Q: A methionine sits on a helix at this site, with charged residues close by. What protein is it part of?

A: A YokE-like PH domain-containing protein from Bacillaceae, possibly just one domain of it. Every structure and every effect on binding here is a computed prediction, not a measurement.

Q: The target sequence is: MGQRRDLKELSMYLEEDERIFLYVQSKLDERNGILGVTQNRILFTHKPLMKPAYLDTTSYDSIDYILYTEGTGEGELSIHMNNGDIKYVTSHRLIHLKGVSDIVRMFVNNHQRDLLFRNTFNRKQLLE

The starting binder, a nanobody numbered straight along its chain, is: QLQLVESGGGLVQPGGSLRLSCEASGFTFSDSSMYWYRQAPGKQRELVAFIMSFGKPIYADSVKGRFTISRDNAKNTVYLQMNSLRPEDTAIYYCAKYDDRSPRQKMYWGKGTPVTVSS

Predicted complex (target, then binder):
Amino acid sequence: MGQRRDLKELSMYLEEDERIFLYVQSKLDERNGILGVTQNRILFTHKPLMKPAYLDTTSYDSIDYILYTEGTGEGELSIHMNNGDIKYVTSHRLIHLKGVSDIVRMFVNNHQRDLLFRNTFNRKQLLE
Amino acid sequence: QLQLVESGGGLVQPGGSLRLSCEASGFTFSDSSMYWYRQAPGKQRELVAFIMSFGKPIYADSVKGRFTISRDNAKNTVYLQMNSLRPEDTAIYYCAKYDDRSPRQKMYWGKGTPVTVSS
């Protein structure tokens, strides 16, 4: 699937002012599709022939942590949700999947740090 | 031992420019995304910009168009060129890196370099 067409499919689901920072052809739970990351969430879309488009979204607030691992020719991003569920994303596009994981990690850590900072004042992490 | 050492901070007038540098050691720099954060007094630490290992930069909206992040993999150094500085850019600026292979995703921080924008 071409890169410009993949971006167009993801863009159909964006809110006003929402921007895609990076996207990658990938597989989520056995569905081949396009995963994109914005300032608010992870989007995954799959458009099977002759069927309605599938959309999965994952807000950064719902994520506990992520892991990125590489095997031979394929990378895996596991998204560990606050409710205990895990979403698995794989891709042969290793550089871009790693880039996606870096962006997700950044936004997840910012949300988690904001919550900790609002609820407690903790300066220890700044001095380590 | 992993180290991140920032430099280039200082006092500058509004509208001025500064270039921050961060020298990194103790990890494979060319494989890592590198981050700049800042923290103003009494505020939470916030993202300024980051640059992926393959060179794609991403900026916070508040600095887009004024700041430029870049990297020199031969020197294990990430830079932040700050132009058109404003008083609200006053903060301690931190270089940072995430550990992308740990379940807890530890963030490694430099000690920071202070930037003051004042008349």
């Amino acid at each position: 699937m071409g890169q410009r067409r993949d971006l167009k499919e993801l863009s159909m689901y964006l809110e006003e002012d929402e921007r895609i920072f990076l996207y990658v052809q990938s597989k989520l739970d056995e569905r081949n599709g396009i995963l994109g990351v914005t300032q608010n969430r992870i989007l995954f879309t799959h458009k099977p022939l002759m069927k309605p488009a599938y959309l999965d979204t994952t807000s950064y607030d719902s994520i506990d942590y992520i892991l990125y691992t590489e095997g031979t020719g394929e990378g895996e991003l596991s998204i560990h949700m606050n409710n205990g569920d895990i979403k698995y994303v794989t891709s042969h596009r290793l550089i871009h999947l790693k880039g996606v994981s870096d962006i997700v990690r950044m936004f997840v850590n910012n949300h988690q740090r904001d919550l900790l900072f609002r609820n407690t004042f903790n300066r220890k992490q700044l001095l380590e | 031992q992993l180290q991140l050492v920032e430099s280039g901070g200082g006092l500058v007038q509004p509208g001025g420019s500064l270039r921050l540098s961060c020298e990194a050691s103790g990890f494979t720099f060319s494989d890592s995304s590198m981050y700049w954060y800042r923290q103003a007094p009494g505020k939470q630490r916030e993202l300024v910009a980051f640059i992926m290992s393959f060179g794609k930069p991403i900026y916070a909206d508040s600095v887009k168009g004024r700041f430029t992040i870049s990297r020199d993999n031969a020197k294990n150094t990430v830079y932040l060129q700050m132009n058109s500085l404003r008083p609200e850019d006053t903060a301690i600026y931190y270089c940072a890196k995430y550990d992308d292979r740990s379940p807890r995703q530890k963030m490694y921080w430099g000690k920071g370099t202070p930037v003051t924008v004042s008349s």

With p.Ser33Pro in CDR1, does the binder hold on any differently?

A: Not really; the predicted hold is about the same. Proline still rests against target Asp102 but lacks serine's hydrogen bond to it. The binder shifts, losing contacts with target Lys98 and Leu22 at no evident cost. The template, meaning the best design so far, keeps serine.

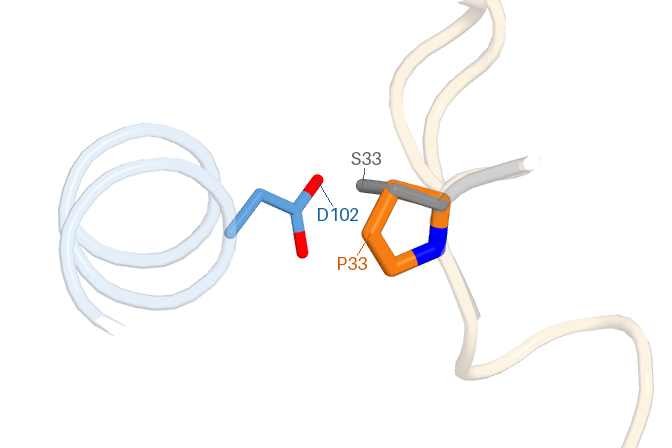
The p.Ser33Pro change beside target Asp102, with the old binder laid onto the new pose, the old side chain gray, the new orange and the target blue. Each close-up shows one of several predicted models, with close polar atoms joined by dashes; the text counts only contacts that most of the models share.

Q: Is binding stronger or weaker with p.Ile58Leu in CDR2?

A: Neither; it is predicted to be about equal. Both hydrophobic isomers lie against target Phe21. Leucine also reaches target Phe121 without benefit, so isoleucine stays.

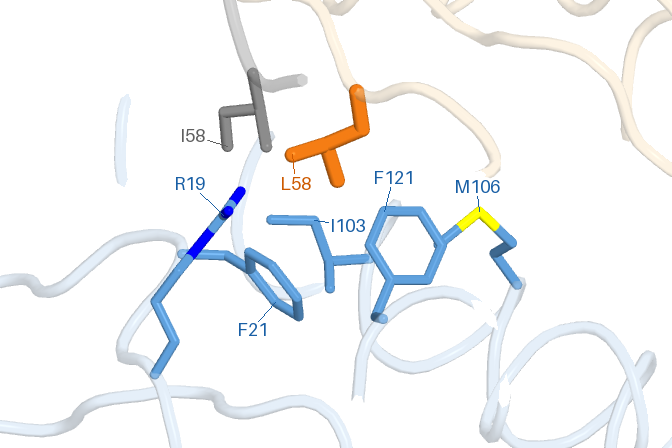
The p.Ile58Leu change with target Arg19, Phe21, Ile103, Met106 and Phe121.

Q: Does p.Tyr98Lys in CDR3 weaken binding?

A: Yes, in the prediction it does. Tyrosine lies against target Arg105, Met106 and Asn109 and hydrogen-bonds to that asparagine, whereas the mutant cannot be placed reliably. A positive charge beside Arg105 may be unwelcome.

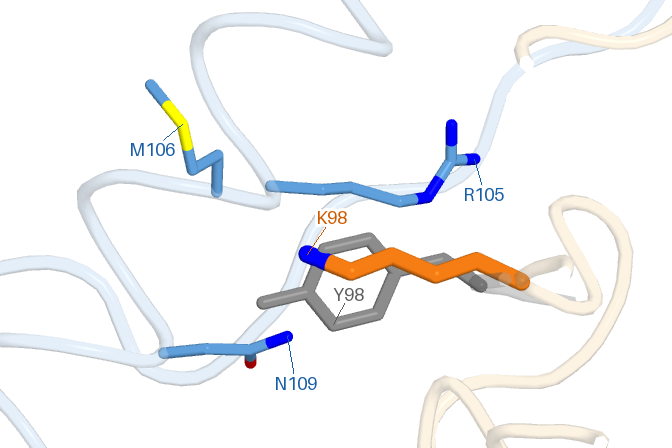
The p.Tyr98Lys change with target Arg105, Met106 and Asn109.

Q: Does p.Asp100Trp, also in CDR3, tighten or loosen the modelled complex?

A: It loosens it. Aspartate forms a salt bridge with target Lys98, despite sitting near the negative target Asp102. The mutant's placement is uncertain, but tryptophan cannot make that bridge and may be too bulky for this polar patch.

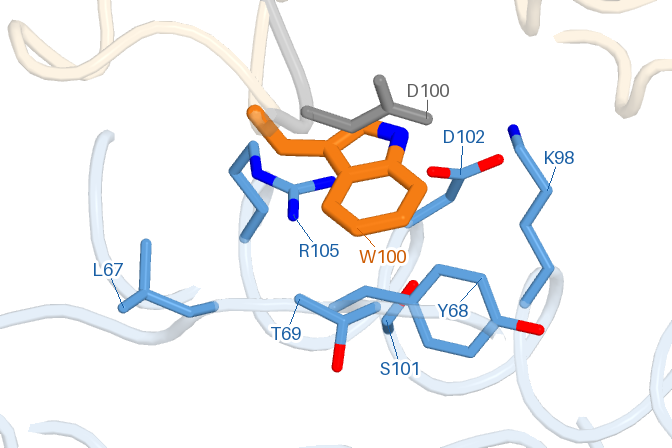
The p.Asp100Trp mutant laid onto the template's pose, near target Lys98, Asp102 and Arg105.

Q: Does p.Lys56Ser in CDR2 make the binder less effective?

A: No, it is expected to bind about equally well. Binder residues 56 and 52 both lose touch with target Leu22, while binder Phe50 gains contact with target Asp102. The template keeps lysine.

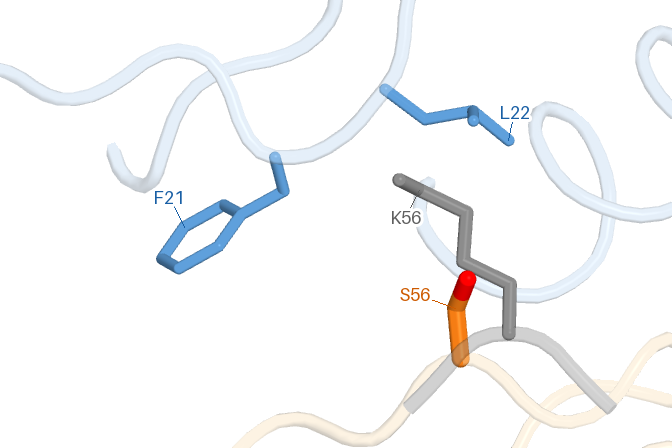
The p.Lys56Ser change with target Phe21 and Leu22.

Q: If we swap in p.Phe50Arg in CDR2, does the hold change?

A: Yes, the binder is predicted to lose hold. The phenyl ring covers target Ile103 and Met106, and arginine yields no dependable arrangement. This hydrophobic patch probably tolerates a charge poorly.

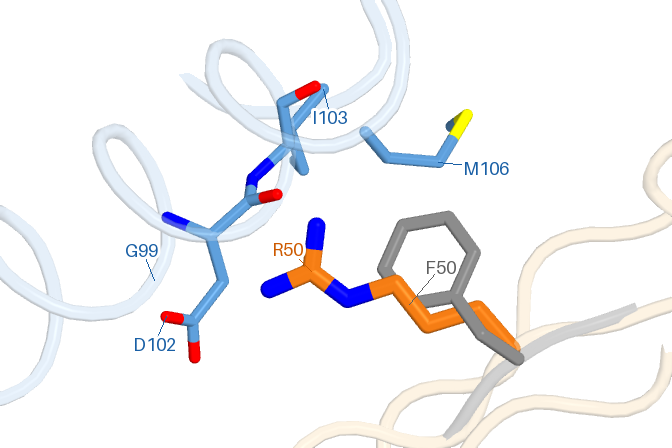
The p.Phe50Arg mutant laid onto the template's pose, near target Gly99, Asp102, Ile103 and Met106.

Q: Stronger or weaker for p.Ser102Thr in CDR3?

A: Neither; computed binding is about level. The pose moves, but neither small polar side chain touches the target consistently. Serine stays.

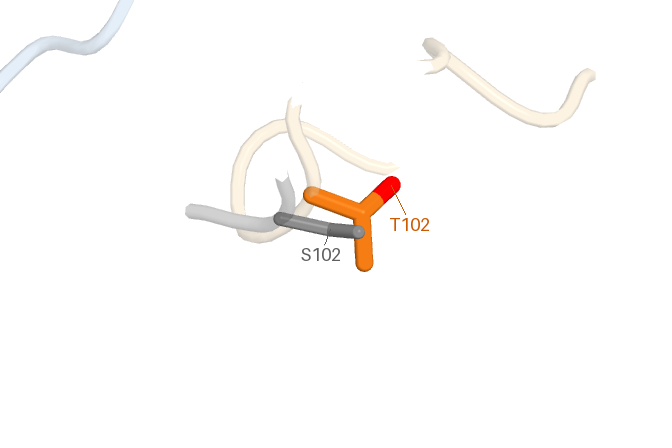
The p.Ser102Thr change, with no target residue close enough to draw.

Q: Does p.Lys106Asp in CDR3 weaken binding?

A: No, it strengthens predicted binding, and this mutant becomes the template. Neither residue has a lasting contact with the target, so the charge reversal may act by rearranging the loop. Binder Arg104 now meets target Tyr65, and binder Gln105 meets target Leu67 and hydrogen-bonds to the backbone of target Tyr68. Binder Asp100 loses both its bridge to target Lys98 and its unfavorable closeness to target Asp102.

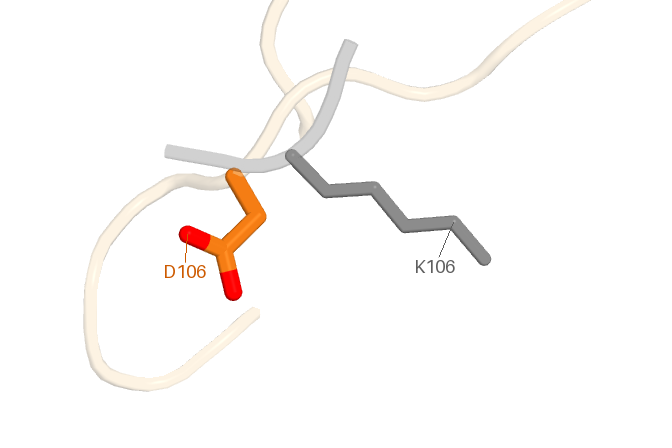
The p.Lys106Asp change, with no target residue near enough to show.

Q: Does p.Met52Tyr in CDR2 tighten or loosen the complex?

A: It loosens the modelled complex greatly. Flexible methionine fits against target Leu22 and Ile103. The mutant has no trustworthy pose, perhaps because a rigid ring with a polar tip overfills that space.

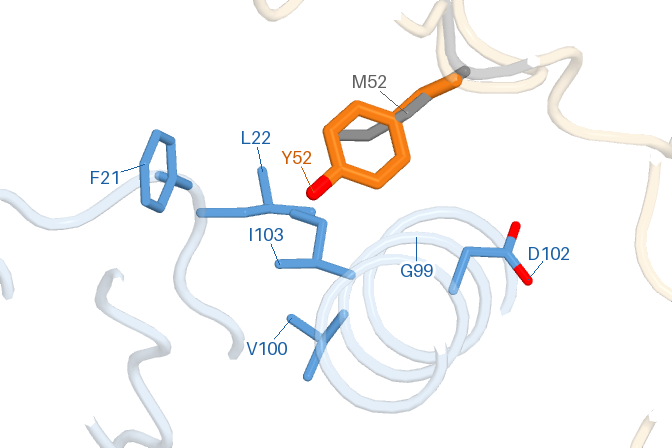
The p.Met52Tyr mutant laid onto the template's pose, near target Leu22, Gly99 and Ile103.

Q: Does p.Phe54Leu in CDR2 leave the binder less effective?

A: Yes, far less effective by prediction. Phenylalanine spans target Leu22 and Ile95, while the mutant finds no convincing position. Leucine is hydrophobic too, but may lack the reach.

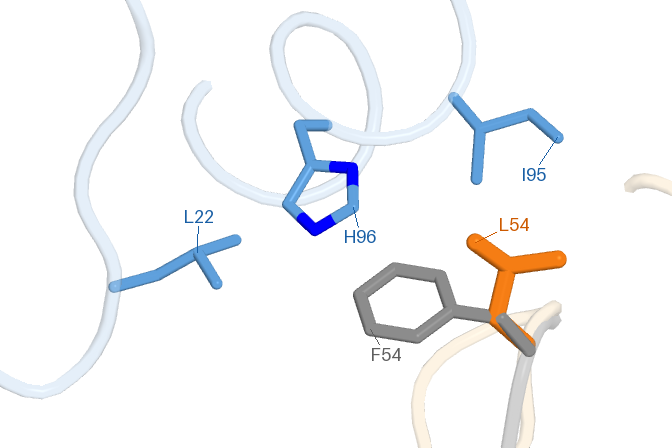
The p.Phe54Leu mutant laid onto the template's pose, near target Leu22, Ile95 and His96.

Q: With p.Met52Leu, does the binder hold on any differently?

A: Yes, it is predicted to hold on better, and leucine joins the template. It only grazes target Leu22 and Gly99, whereas methionine lies against Leu22 and Ile103, so the contacts do not explain the gain. A compact hydrophobic residue may simply fit more easily.

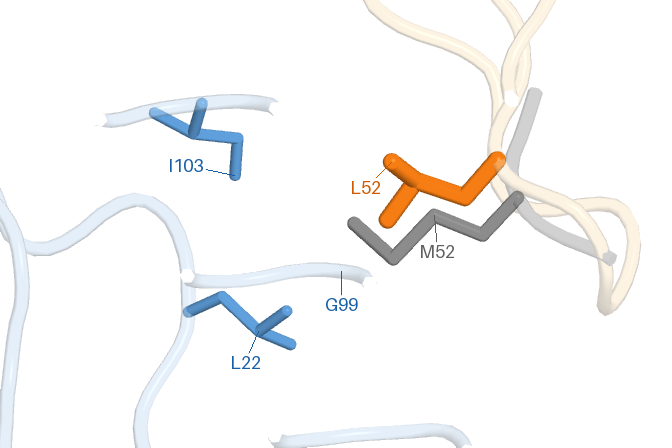
The p.Met52Leu change with target Leu22, Gly99 and Ile103.

Q: Is binding stronger or weaker with p.Phe54Thr?

A: Much weaker, as computed. The template's ring rests on target Leu22 and Ile95, and with threonine the binder's position is unclear. A short, partly polar side chain probably cannot cover that surface.

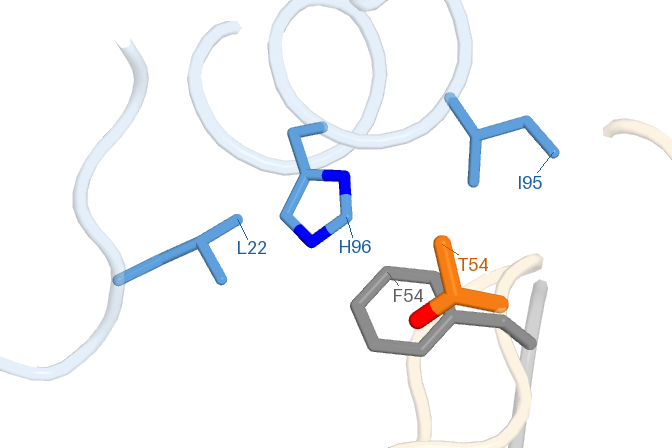
The p.Phe54Thr change with target Leu22, Ile95 and His96.

Q: Does p.Gln105Gly in CDR3 weaken binding?

A: No, predicted binding strengthens, and the template takes glycine. Glutamine touches target Leu67 and hydrogen-bonds to target Arg105; glycine merely brushes target Arg105 and Asn109. However, binder Asp100 gains a salt bridge to that arginine, and binder Leu52 and Ile58 settle against target Gly99 and Ile103, respectively. Removing the side chain may let the binder seat more closely.

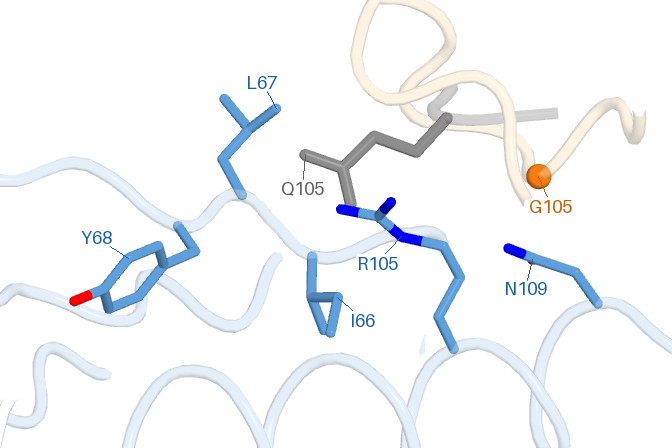
The p.Gln105Gly change with target Leu67, Arg105 and Asn109.

Q: Does p.Phe54Met tighten or loosen the complex?

A: Neither; modelled binding is about unchanged, and phenylalanine stays. Methionine keeps contact with target Ile95 and His96 but misses Leu22. The binder shifts, gaining hydrogen bonds to target Lys98 and Phe21 and losing others to target Asp102 and Met106. A long hydrophobic chain can apparently stand in for the ring, at least in this template.

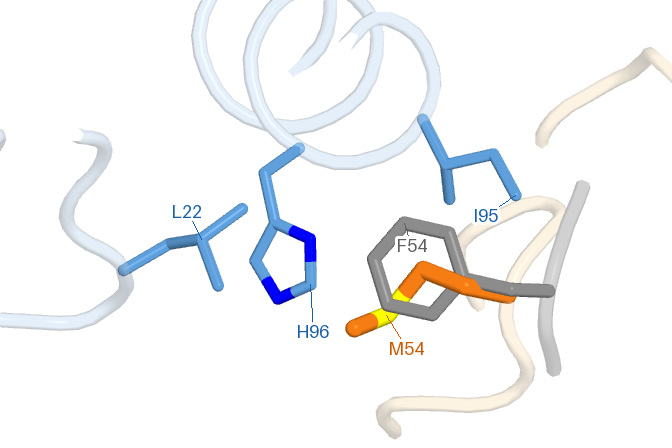
The p.Phe54Met change with target Leu22, Ile95 and His96.

Q: Does p.Tyr35Phe in CDR1 make the binder less effective?

A: No, it is expected to be more effective, and this mutant becomes the template. The ring stays on target Met106 but loses the hydroxyl's hydrogen bond to the backbone of target Asp102. Binder Tyr98 takes up that bond while giving up its packing against Met106, and binder Lys56 bonds to the backbone of target Phe21. These rearrangements may outweigh the loss.

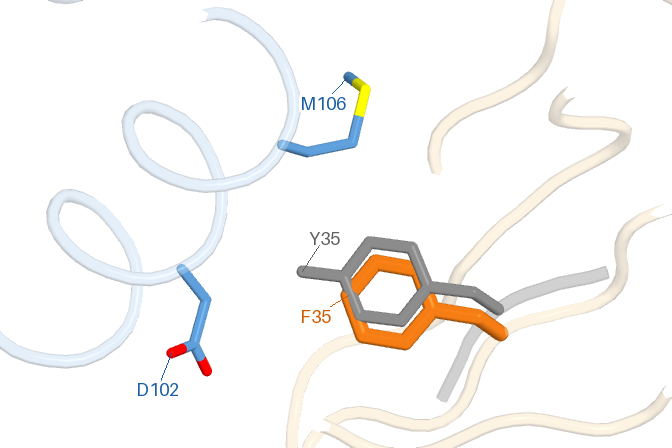
The p.Tyr35Phe change with target Asp102 and Met106.

Q: If we swap in p.Tyr98Asp, does the hold change?

A: Not really; the predicted hold is similar, so tyrosine stays. Tyrosine hydrogen-bonds to the backbone of target Asp102 and Met106. In a shifted pose, aspartate instead forms a salt bridge with target Arg105 while sitting near the like-charged Asp102. Gains and losses plausibly cancel.

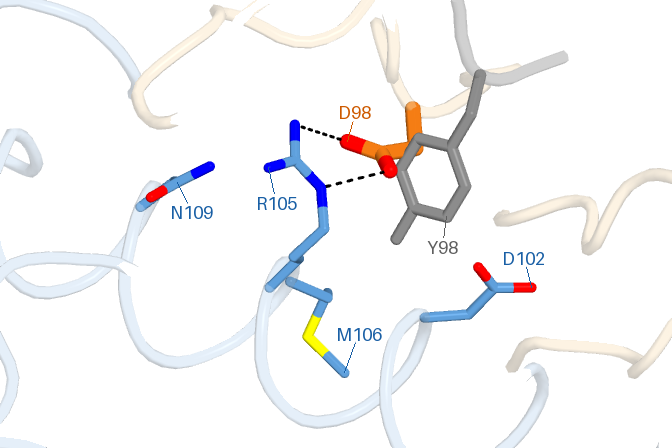
The p.Tyr98Asp change with target Asp102, Arg105, Met106 and Asn109.

Q: Which design ranks highest overall?

A: The one combining p.Tyr35Phe, p.Met52Leu, p.Gln105Gly and p.Lys106Asp. It is predicted to bind far better than the start, with a confidently modelled interface. Its sequence is: QLQLVESGGGLVQPGGSLRLSCEASGFTFSDSSMFWYRQAPGKQRELVAFILSFGKPIYADSVKGRFTISRDNAKNTVYLQMNSLRPEDTAIYYCAKYDDRSPRGDMYWGKGTPVTVSS

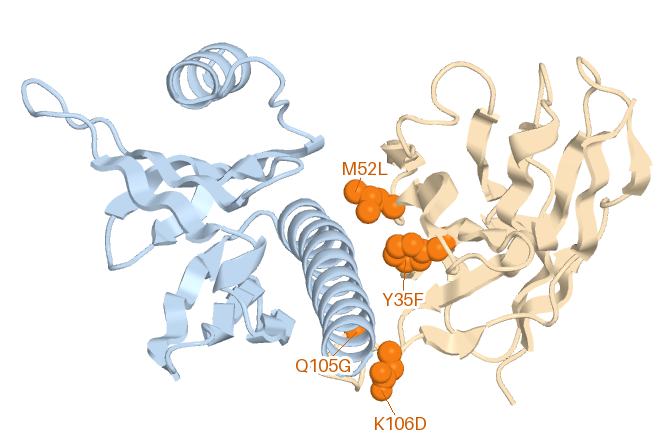
The whole final complex, target pale blue and binder pale orange, with side chains that differ from the start as orange spheres.

Q: What does this target want from a binder?

A: The predictions favor a hydrophobic face: binder Phe35, Leu47 and Phe50 around target Met106, and binder Phe50, Leu52 and Ile58 against target Ile103. Binder position 52 does best with compact leucine, while position 54 seems to need the reach of phenylalanine or methionine toward target Ile95.

Around that face, they favor hydrogen bonds from binder Ser33 and Tyr98 to target Asp102, though neither is indispensable. CDR3 does best with glycine at 105 and aspartate at 106, its backbone bonding to target Arg105 and Asn109 and its Arg104 pairing with target Asp64.

On the binder, the predictions argue against arginine at 50, tyrosine at 52, leucine or threonine at 54, lysine at 98 and tryptophan at 100.